Minibinder design against a halobacterial DUF488 family protein

The site on this DUF488 family protein from Halobacteria posed a problem of mixed chemistry. Aromatic and small nonpolar side chains lay among polar and charged ones, so a binder had to cover greasy surface without stranding groups that would otherwise hydrogen-bond to water.

Target sequence: MNVALHDTYVAALQHDLVDLPAGTRLVGVVRRPTRWFAGAVDENRPALGPPEDLLDDVKQAEEDLKIAGLCDEEAHNAAWDQVDFADRYREHLGSAPAAAEAVDDLRTALNGGEDVALVCYENTAKKRCHRTILREELE

Starting minibinder, 70 residues: SLRYFVEQVRRMLKNGDDPEETKEYADELKEMIQYQIDGLPPENSAPIEDLKLMRLELVELHKEYFPGDQ

Computed backbone of the complex, before any changes:
């Protein structure tokens, strides 16, 4: 476990629910940050977000599961398995040049002793988030 | 605050500029509000209720300005 590596979600930051070391760099890992998201972080690395086709597939699977009767949380989490989200996201991190560069940048910061927090939308106590996989790649 | 952005959407719809772009932005904002509602611990009831009100306001604006979508 890298003690300089953290993760959180934007609602926790906005409502003071997370306690990070002073000076922790907030790095968003979403493909298409909104103005609101961009304002909550120090920077955003779009290449560390899931690729567009994976996002489209998982959102469609989640919507179909909700129509089929699953609750929001169950549909979200089951959609990951339906589209092989974890394997496809890992492939993206290993094969896309911009993603590999971003991973290397974060490793360099962490090895230099900088505290970094990976930020996206989901509360991982409830819903799966790609930042969990990214954290594994950086540890 | 998300309240600022909800009021921005209201102004953009009233002004009538780029209604399809404004609809997409409002839909995105509604999704972001839902992320916060889902992510907050349930004991944070006052912020959750404020977020639910903001989401409802966006739903009502959509009905008013894009009645054919429902």
């Amino acid at each position: 476990m890298n003690v300089a590596l953290h993760d959180t979600y934007v609602a926790a930051l906005q409502h003071d629910l997370v306690d990070l070391p002073a000076g922790t760099r907030l790095v968003g890992v979403v493909r298409r940050p909104t103005r609101w998201f961009a304002g909550a972080v120090d920077e955003n690395r779009p290449a560390l977000g899931p690729p567009e086709d994976l996002l489209d597939d998982v959102k469609q699977a989640e919507e179909d599961l909700k129509i089929a009767g699953l609750c929001d949380e169950e549909a979200h989490n089951a959609a990951w398995d339906q589209v092989d989200f974890a394997d496809r996201y890992r492939e993206h991190l290993g094969s896309a040049p911009a993603a590999a560069e971003a991973v290397d940048d974060l490793r360099t910061a962490l090895n230099g002793g900088e505290d970094v927090a990976l930020v996206c939308y989901e509360n991982t106590a409830k819903k799966r988030c790609h930042r969990t996989i990214l954290r594994e790649e950086l540890e | 605050s998300l309240r600022y952005f909800v009021e921005q959407v209201r102004r953009m719809l009233k002004n009538g500029d780029d209604p399809e772009e404004t609809k997409e932005y409002a839909d995105e904002l509604k999704e972001m509000i839902q992320y916060q509602i889902d992510g907050l611990p349930p004991e944070n009831s006052a912020p959750i209720e404020d977020l639910k009100l903001m989401r409802l306001e966006l739903v009502e604006l959509h009905k008013e300005y894009f009645p054919g979508d429902q």

Every structure here, and every gain, loss or tie, was computed rather than measured. Each step mutated the baseline, the best binder so far, and was compared with it.

Step 1. L40R replaced a leucine in the loop after binder helix 2 that lay against target A11 and H15 and made a backbone hydrogen bond with target K126. The variant was predicted to lose affinity. It could not be placed reliably, but a long, charged side chain probably suited the surface around target A11 less well.

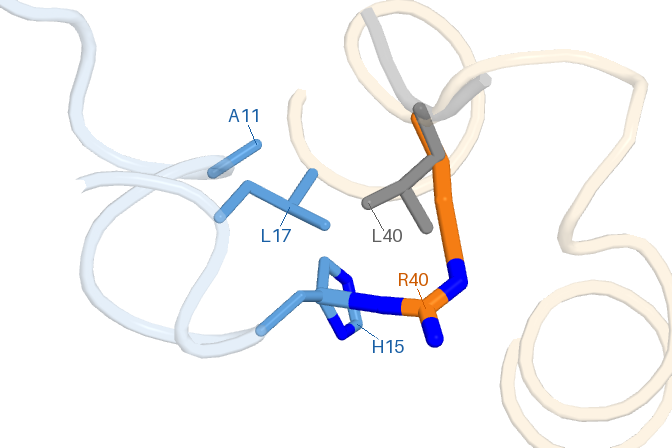
L40R beside target A11, H15 and L17, with the old side chain in gray, the new one in orange and target residues in blue. These views use one predicted model apiece and draw its polar contacts as dashes; the discussion ignores those that don't recur across predictions.

Step 2. E28D shortened a helix 2 glutamate that rested on target T34. The binding outlook was computed as likely neutral, and the baseline stood. The aspartate touched target W36 instead, apparently an even trade.

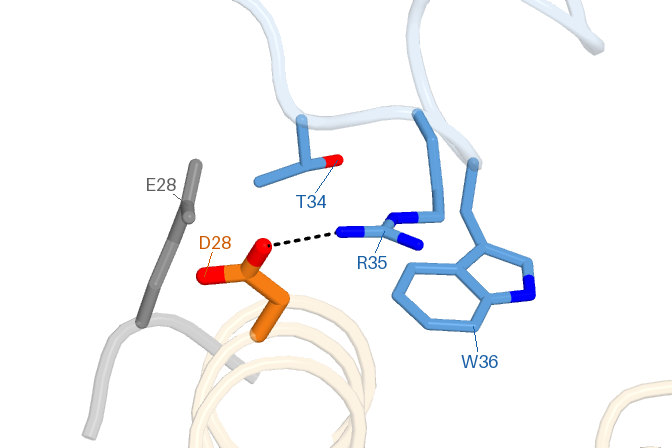
E28D with target T34, R35 and W36.

Step 3. E28D, Q36R and P41G came together. In helix 2, E28 had touched target T34, while Q36 met target A11 and W36 and hydrogen-bonded to H15; loop residue P41 lay on target L17. The mutations rendered the binder far less potent in the prediction. No dependable pose emerged, so the cause remained open.

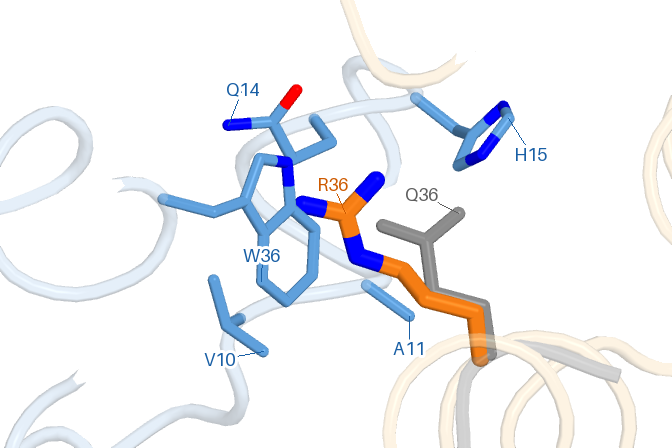
Q36R, laid onto the earlier design's pose, near target A11, Q14, H15 and W36.

Step 4. M32L, Q36N and G39W altered helix 2. M32 had contacted target T34, W36 and Y121, Q36 had engaged target A11, H15 and W36, and G39 had made backbone hydrogen bonds with target Y9 and N123. The variant lost much of its predicted affinity. Its placement was uncertain; tryptophan may have crowded a close backbone approach, though that mutation was not isolated.

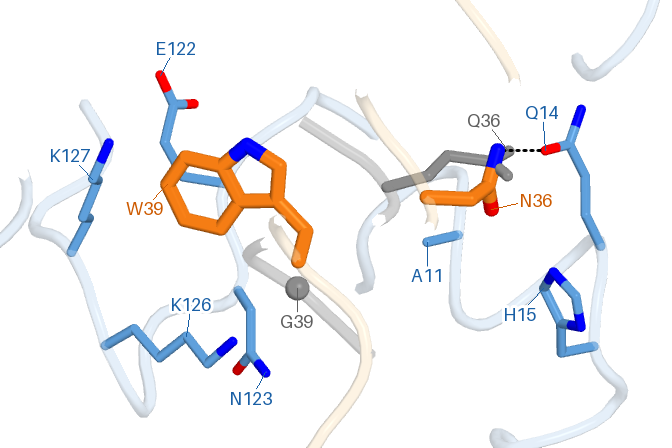
G39W and Q36N among target A11, H15, N123 and K126.

Step 5. Q36H put a ring in place of the amide that hydrogen-bonded to target H15 and lay against A11 and W36. The predicted outlook was neutral, and glutamine stayed. Histidine touched target A11 and Q14, which perhaps offset the missing hydrogen bond.

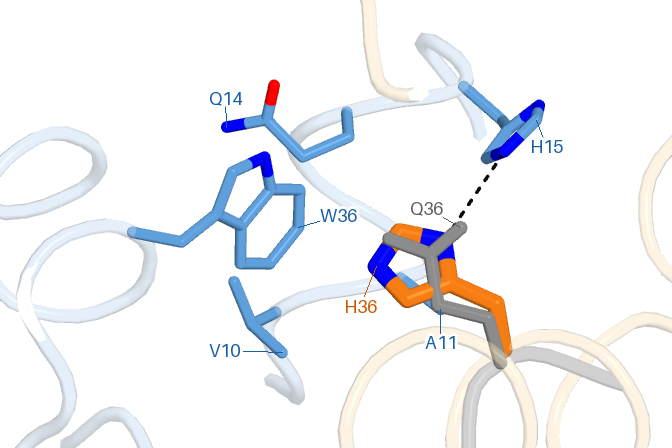
Q36H with target A11, Q14, H15 and W36.

Step 6. Q36E turned the same amide, the partner of target H15, into an acid. This left the modelled binder about as potent as before, and the baseline was unchanged. Glutamate kept the hydrogen bond and touched target Q14. Elsewhere, binder E28 gained a salt bridge with target R35 while binder L2 left target W36, changes that may have cancelled.

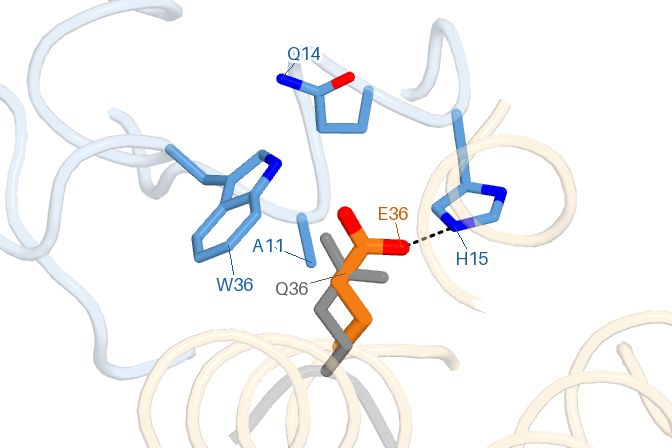
Q36E beside target A11, Q14, H15 and W36.

Step 7. E31Q neutralized a helix 2 glutamate that only grazed target K59. The variant gained greatly in predicted affinity and became the baseline. Glutamine itself merely brushed target T34, but binder E28 now lay against target R35, formed a salt bridge with it and hydrogen-bonded to its backbone. Removing a negative charge one helical turn away may have let E28 settle onto the arginine.

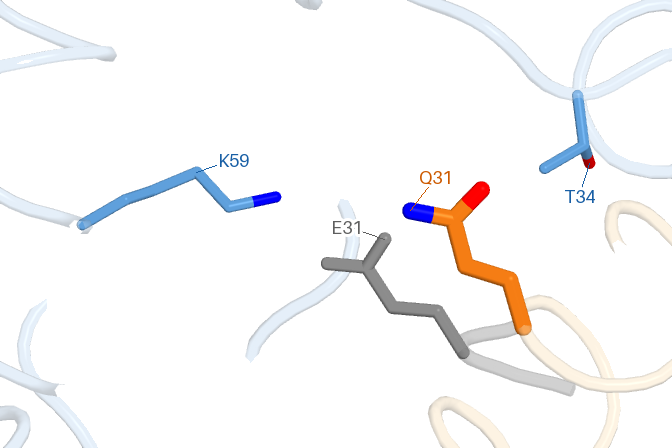
E31Q with target T34 and K59.

Step 8. E28K, L29Y and D38K changed helix 2. E28 had engaged target T34, R35 and W36, and L29 had touched target W36. D38, though near the like-charged target D72, had a salt bridge with K127 and a backbone hydrogen bond with K126. The computed outlook was strongly negative. No reliable pose was found, but the lysines plausibly repelled target R35 and K127.

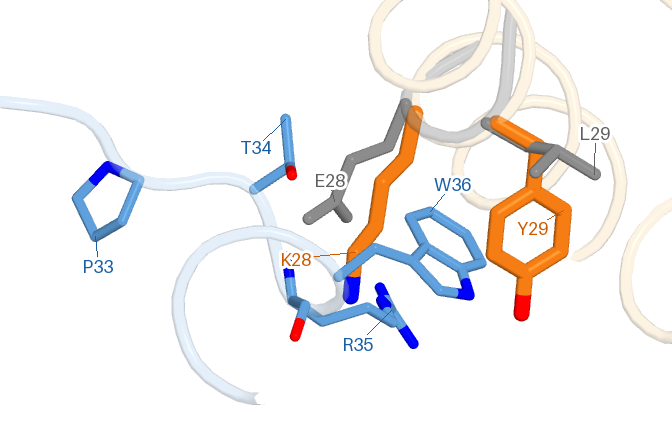
E28K and L29Y, laid onto the earlier design's pose, near target T34, R35 and W36.

Step 9. F5R, M32E and Y35E introduced charges. F5 in helix 1 had touched target W36; in helix 2, M32 had covered target V10, T34 and W36, and Y35 had rested on target Y121. The mutations were expected to make the binder much less potent. The complex was poorly defined, perhaps because burying charges against largely nonpolar surface is costly.

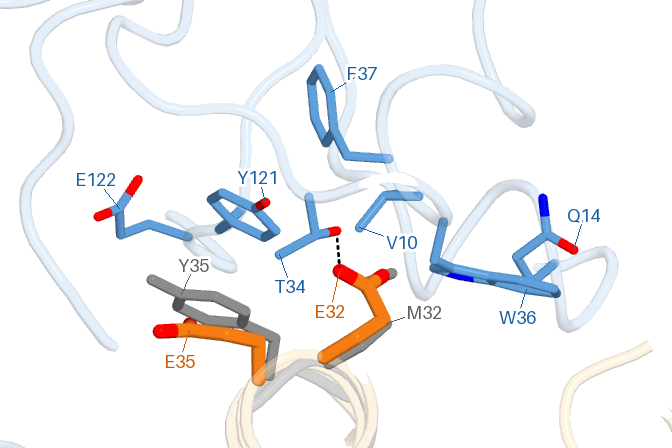
M32E and Y35E among target V10, T34, W36 and Y121.

Step 10. E28D was repeated, now shortening a glutamate that bonded to target R35 and touched T34 and W36. The variant was predicted to lose much affinity. Aspartate kept target T34 and W36 but lost R35 entirely; binder L2 also left target W36, and binder M32 left target T34. The shortening probably cost more than in step 2 because there was now an arginine contact to lose.

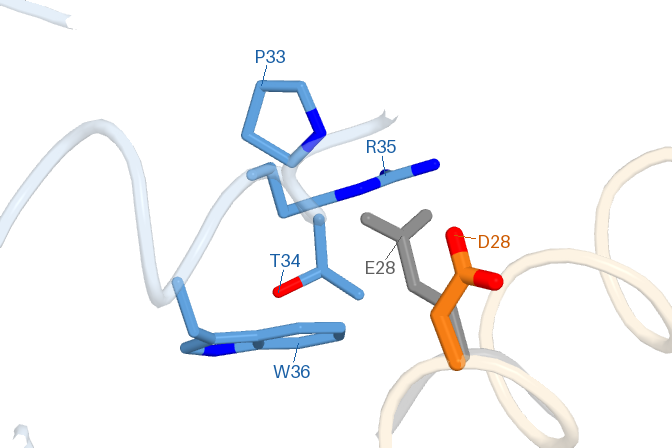
E28D beside target P33, T34, R35 and W36.

Step 11. Y35H put a smaller ring where tyrosine lay on target Y121. The predicted outlook was strongly negative. Histidine still touched Y121, but binder E28 no longer lay against target R35, nor binder M32 against target T34. In this background, the swap may have shifted how helix 2 sat.

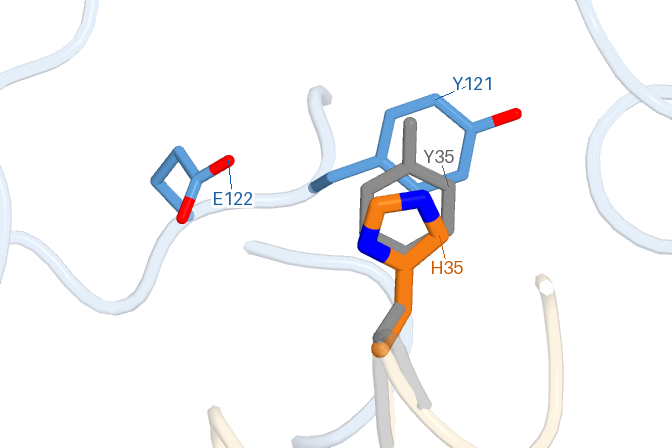
Y35H with target Y121 and E122.

Step 12. L40D placed an acid where the loop leucine covered target A11 and H15. It rendered the modelled binder far less potent. No trustworthy pose resulted; a short, charged side chain presumably could not replace leucine's nonpolar contact.

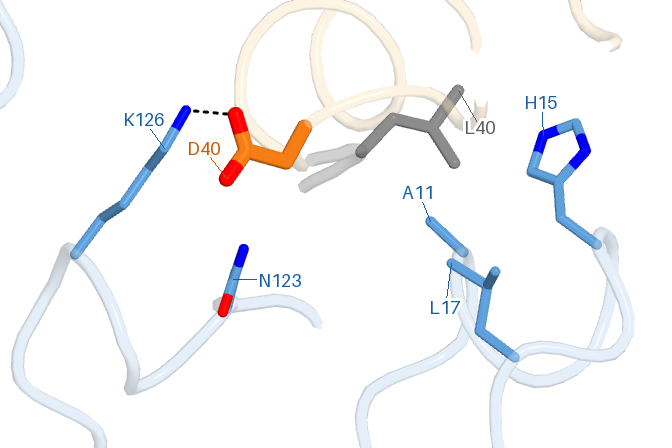
L40D near target A11, H15, L17 and K126.

Step 13. E28K, Q31Y and D38K reversed the charges paired with target R35 and K127 and enlarged the residue that brushed target T34. The variant suffered a large predicted loss of affinity. Its position was unresolved. The reversals shared with step 8 suggested repulsion again, although neither was tested alone.

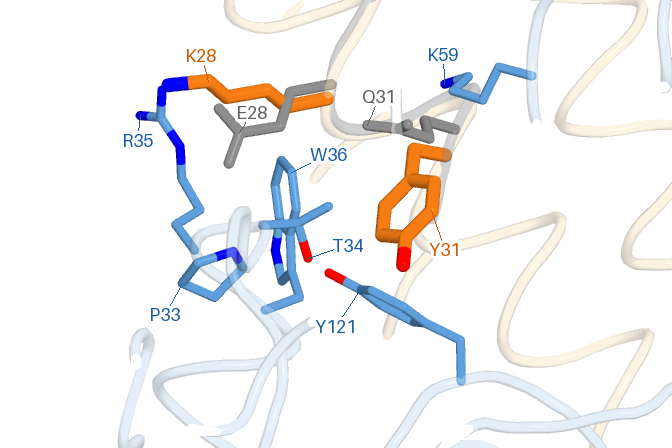
E28K and Q31Y, laid onto the earlier design's pose, near target T34, R35, W36 and K59.

Step 14. L2V and F5L shrank the helix 1 residues touching target W36, and E28M removed the acid paired with target R35. The computed outlook was strongly negative. Without a credible pose, thinner cover of the tryptophan and loss of the salt bridge were only possible explanations.

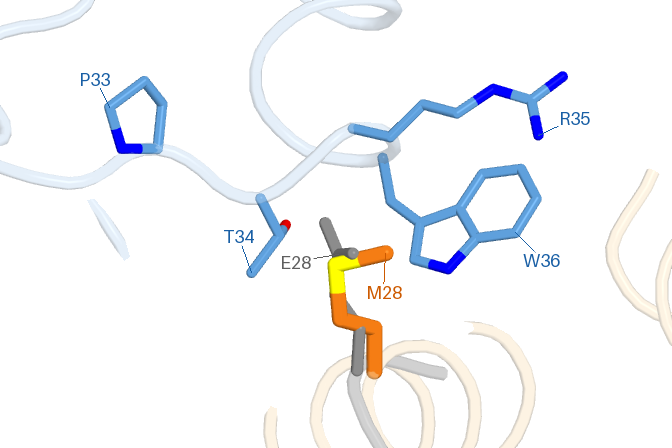
E28M with target T34, R35 and W36.

Step 15. Y25L replaced a helix 2 tyrosine lying against target R35 and W36. It made the binder far less potent in the prediction. Leucine hardly reached R35, and binder E28 lost its packing and backbone hydrogen bond there, while binder M32 traded target V10 for Y121. The broad ring may have helped hold the arginine in place.

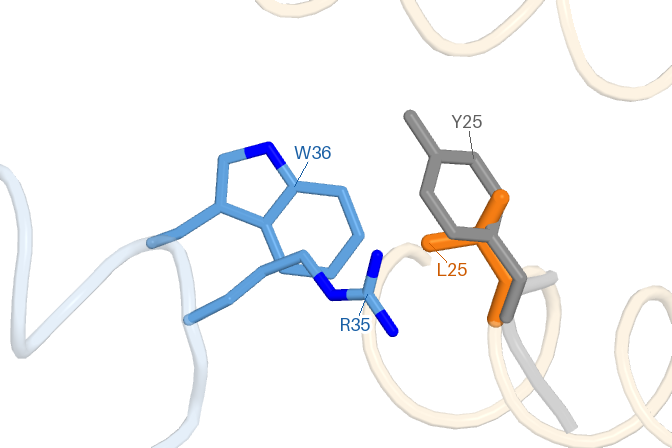
Y25L beside target R35 and W36.

Step 16. E28D, M32H and Y35H ran along helix 2, where E28 had bonded to target R35, M32 had covered target V10, T34 and W36, and Y35 had met target Y121. The variant gained predicted affinity, and all three mutations entered the baseline. H32 kept methionine's contacts, reached target F37 and hydrogen-bonded to target Q14 and T34. D28 lacked the salt bridge but bonded to the target R35 backbone, H35 stayed on target Y121, and binder Q31 settled onto target T34. E28D and Y35H had each hurt the previous baseline alone, so the three residues probably fitted as a set; M32H was never isolated.

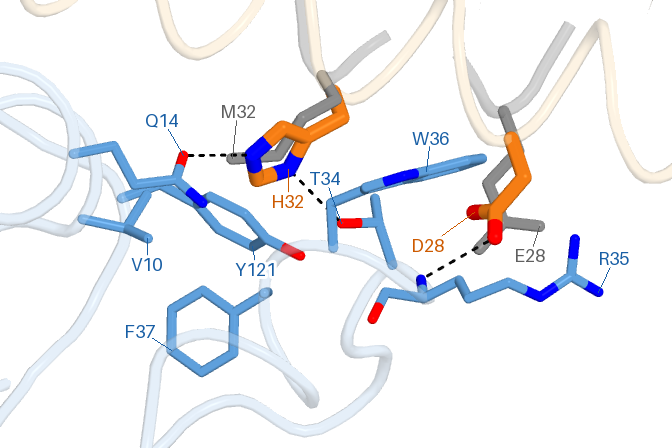
M32H and E28D among target Q14, T34, R35, W36 and F37.

Step 17. Y25E, L29F and D38Q altered helix 2. Y25 had covered target R35 and W36, L29 had touched target W36, and D38 had sat near target D72 with a backbone hydrogen bond to K126. The predicted outlook was strongly negative. E25 formed a salt bridge with target R35, F29 stayed on target W36, Q38 added hydrogen bonds to target D72 and K127, and binder N44 reached target L17. Losses apparently outweighed these gains: position 25 left target W36, binder D28 and Q31 came off target T34, and D28 lost its bond to the target R35 backbone.

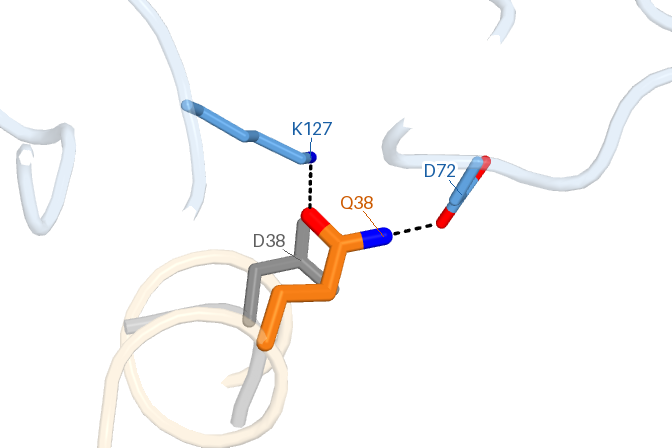
D38Q with target D72 and K127.

Step 18. P41G removed the loop proline resting on target L17. This rendered the modelled binder much less potent. Glycine lost L17 and only skimmed target N123, and its flexibility may also have loosened the loop.

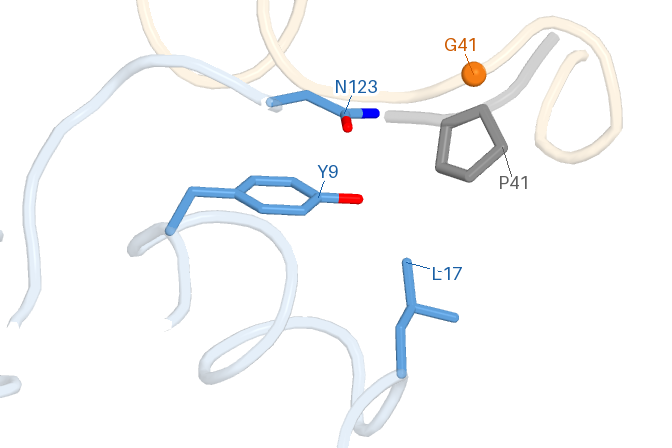
P41G near target Y9, L17 and N123.

Step 19. L40F enlarged the loop residue lying on target A11 and H15. The variant lost much of its predicted affinity. Phenylalanine kept target H15 and the backbone bond with K126 but exchanged A11 for L17. Together with L40R and L40D, this suggested that leucine's shape mattered as well as its nonpolar character.

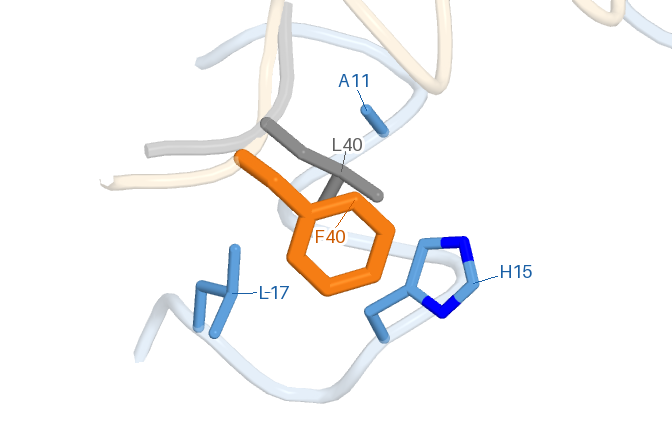
L40F beside target A11, H15 and L17.

The best design was that of step 16, carrying E28D, E31Q, M32H and Y35H. It was predicted to bind far better than the start, with a confidently modelled interface.

Final sequence: SLRYFVEQVRRMLKNGDDPEETKEYADDLKQHIQHQIDGLPPENSAPIEDLKLMRLELVELHKEYFPGDQ

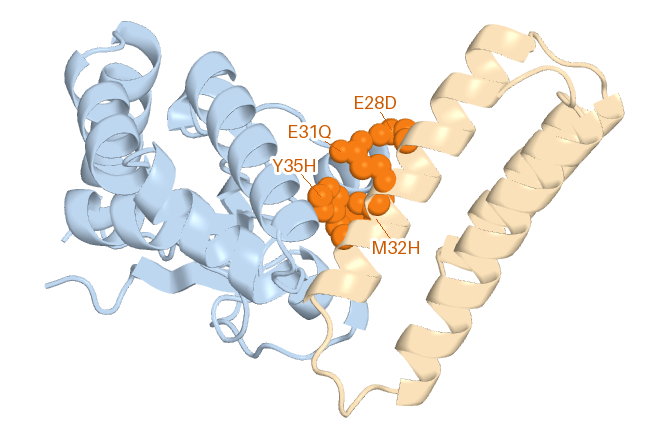
The final complex, with the target in pale blue, the binder in pale orange and side chains that differ from the start as orange spheres.

Overall, the predictions favored a binder whose helix 2 lay closely along target T34, R35 and W36. Nonpolar binder residues L2, F5 and L29 surrounded the tryptophan, and aromatic Y25 spanned it and the arginine. Position 28 did best as an acid and position 31 as a neutral amide. Histidine at 32 combined packing with hydrogen bonds, and aspartate at 28 and histidine at 35 were favored only in combination with it. Position 36 tolerated glutamine, histidine or glutamate. Further along, the favored design kept glycine at 39 near target N123, leucine at 40 on target A11 and H15, and proline at 41 on target L17.

The predictions disfavored charge or an aromatic ring at binder position 40, glycine at 41 and leucine at 25. They also went against combinations that put lysines opposite target R35 and K127, placed charges on the nonpolar contacts, or added polar bonds at the expense of the fit around target T34 and W36.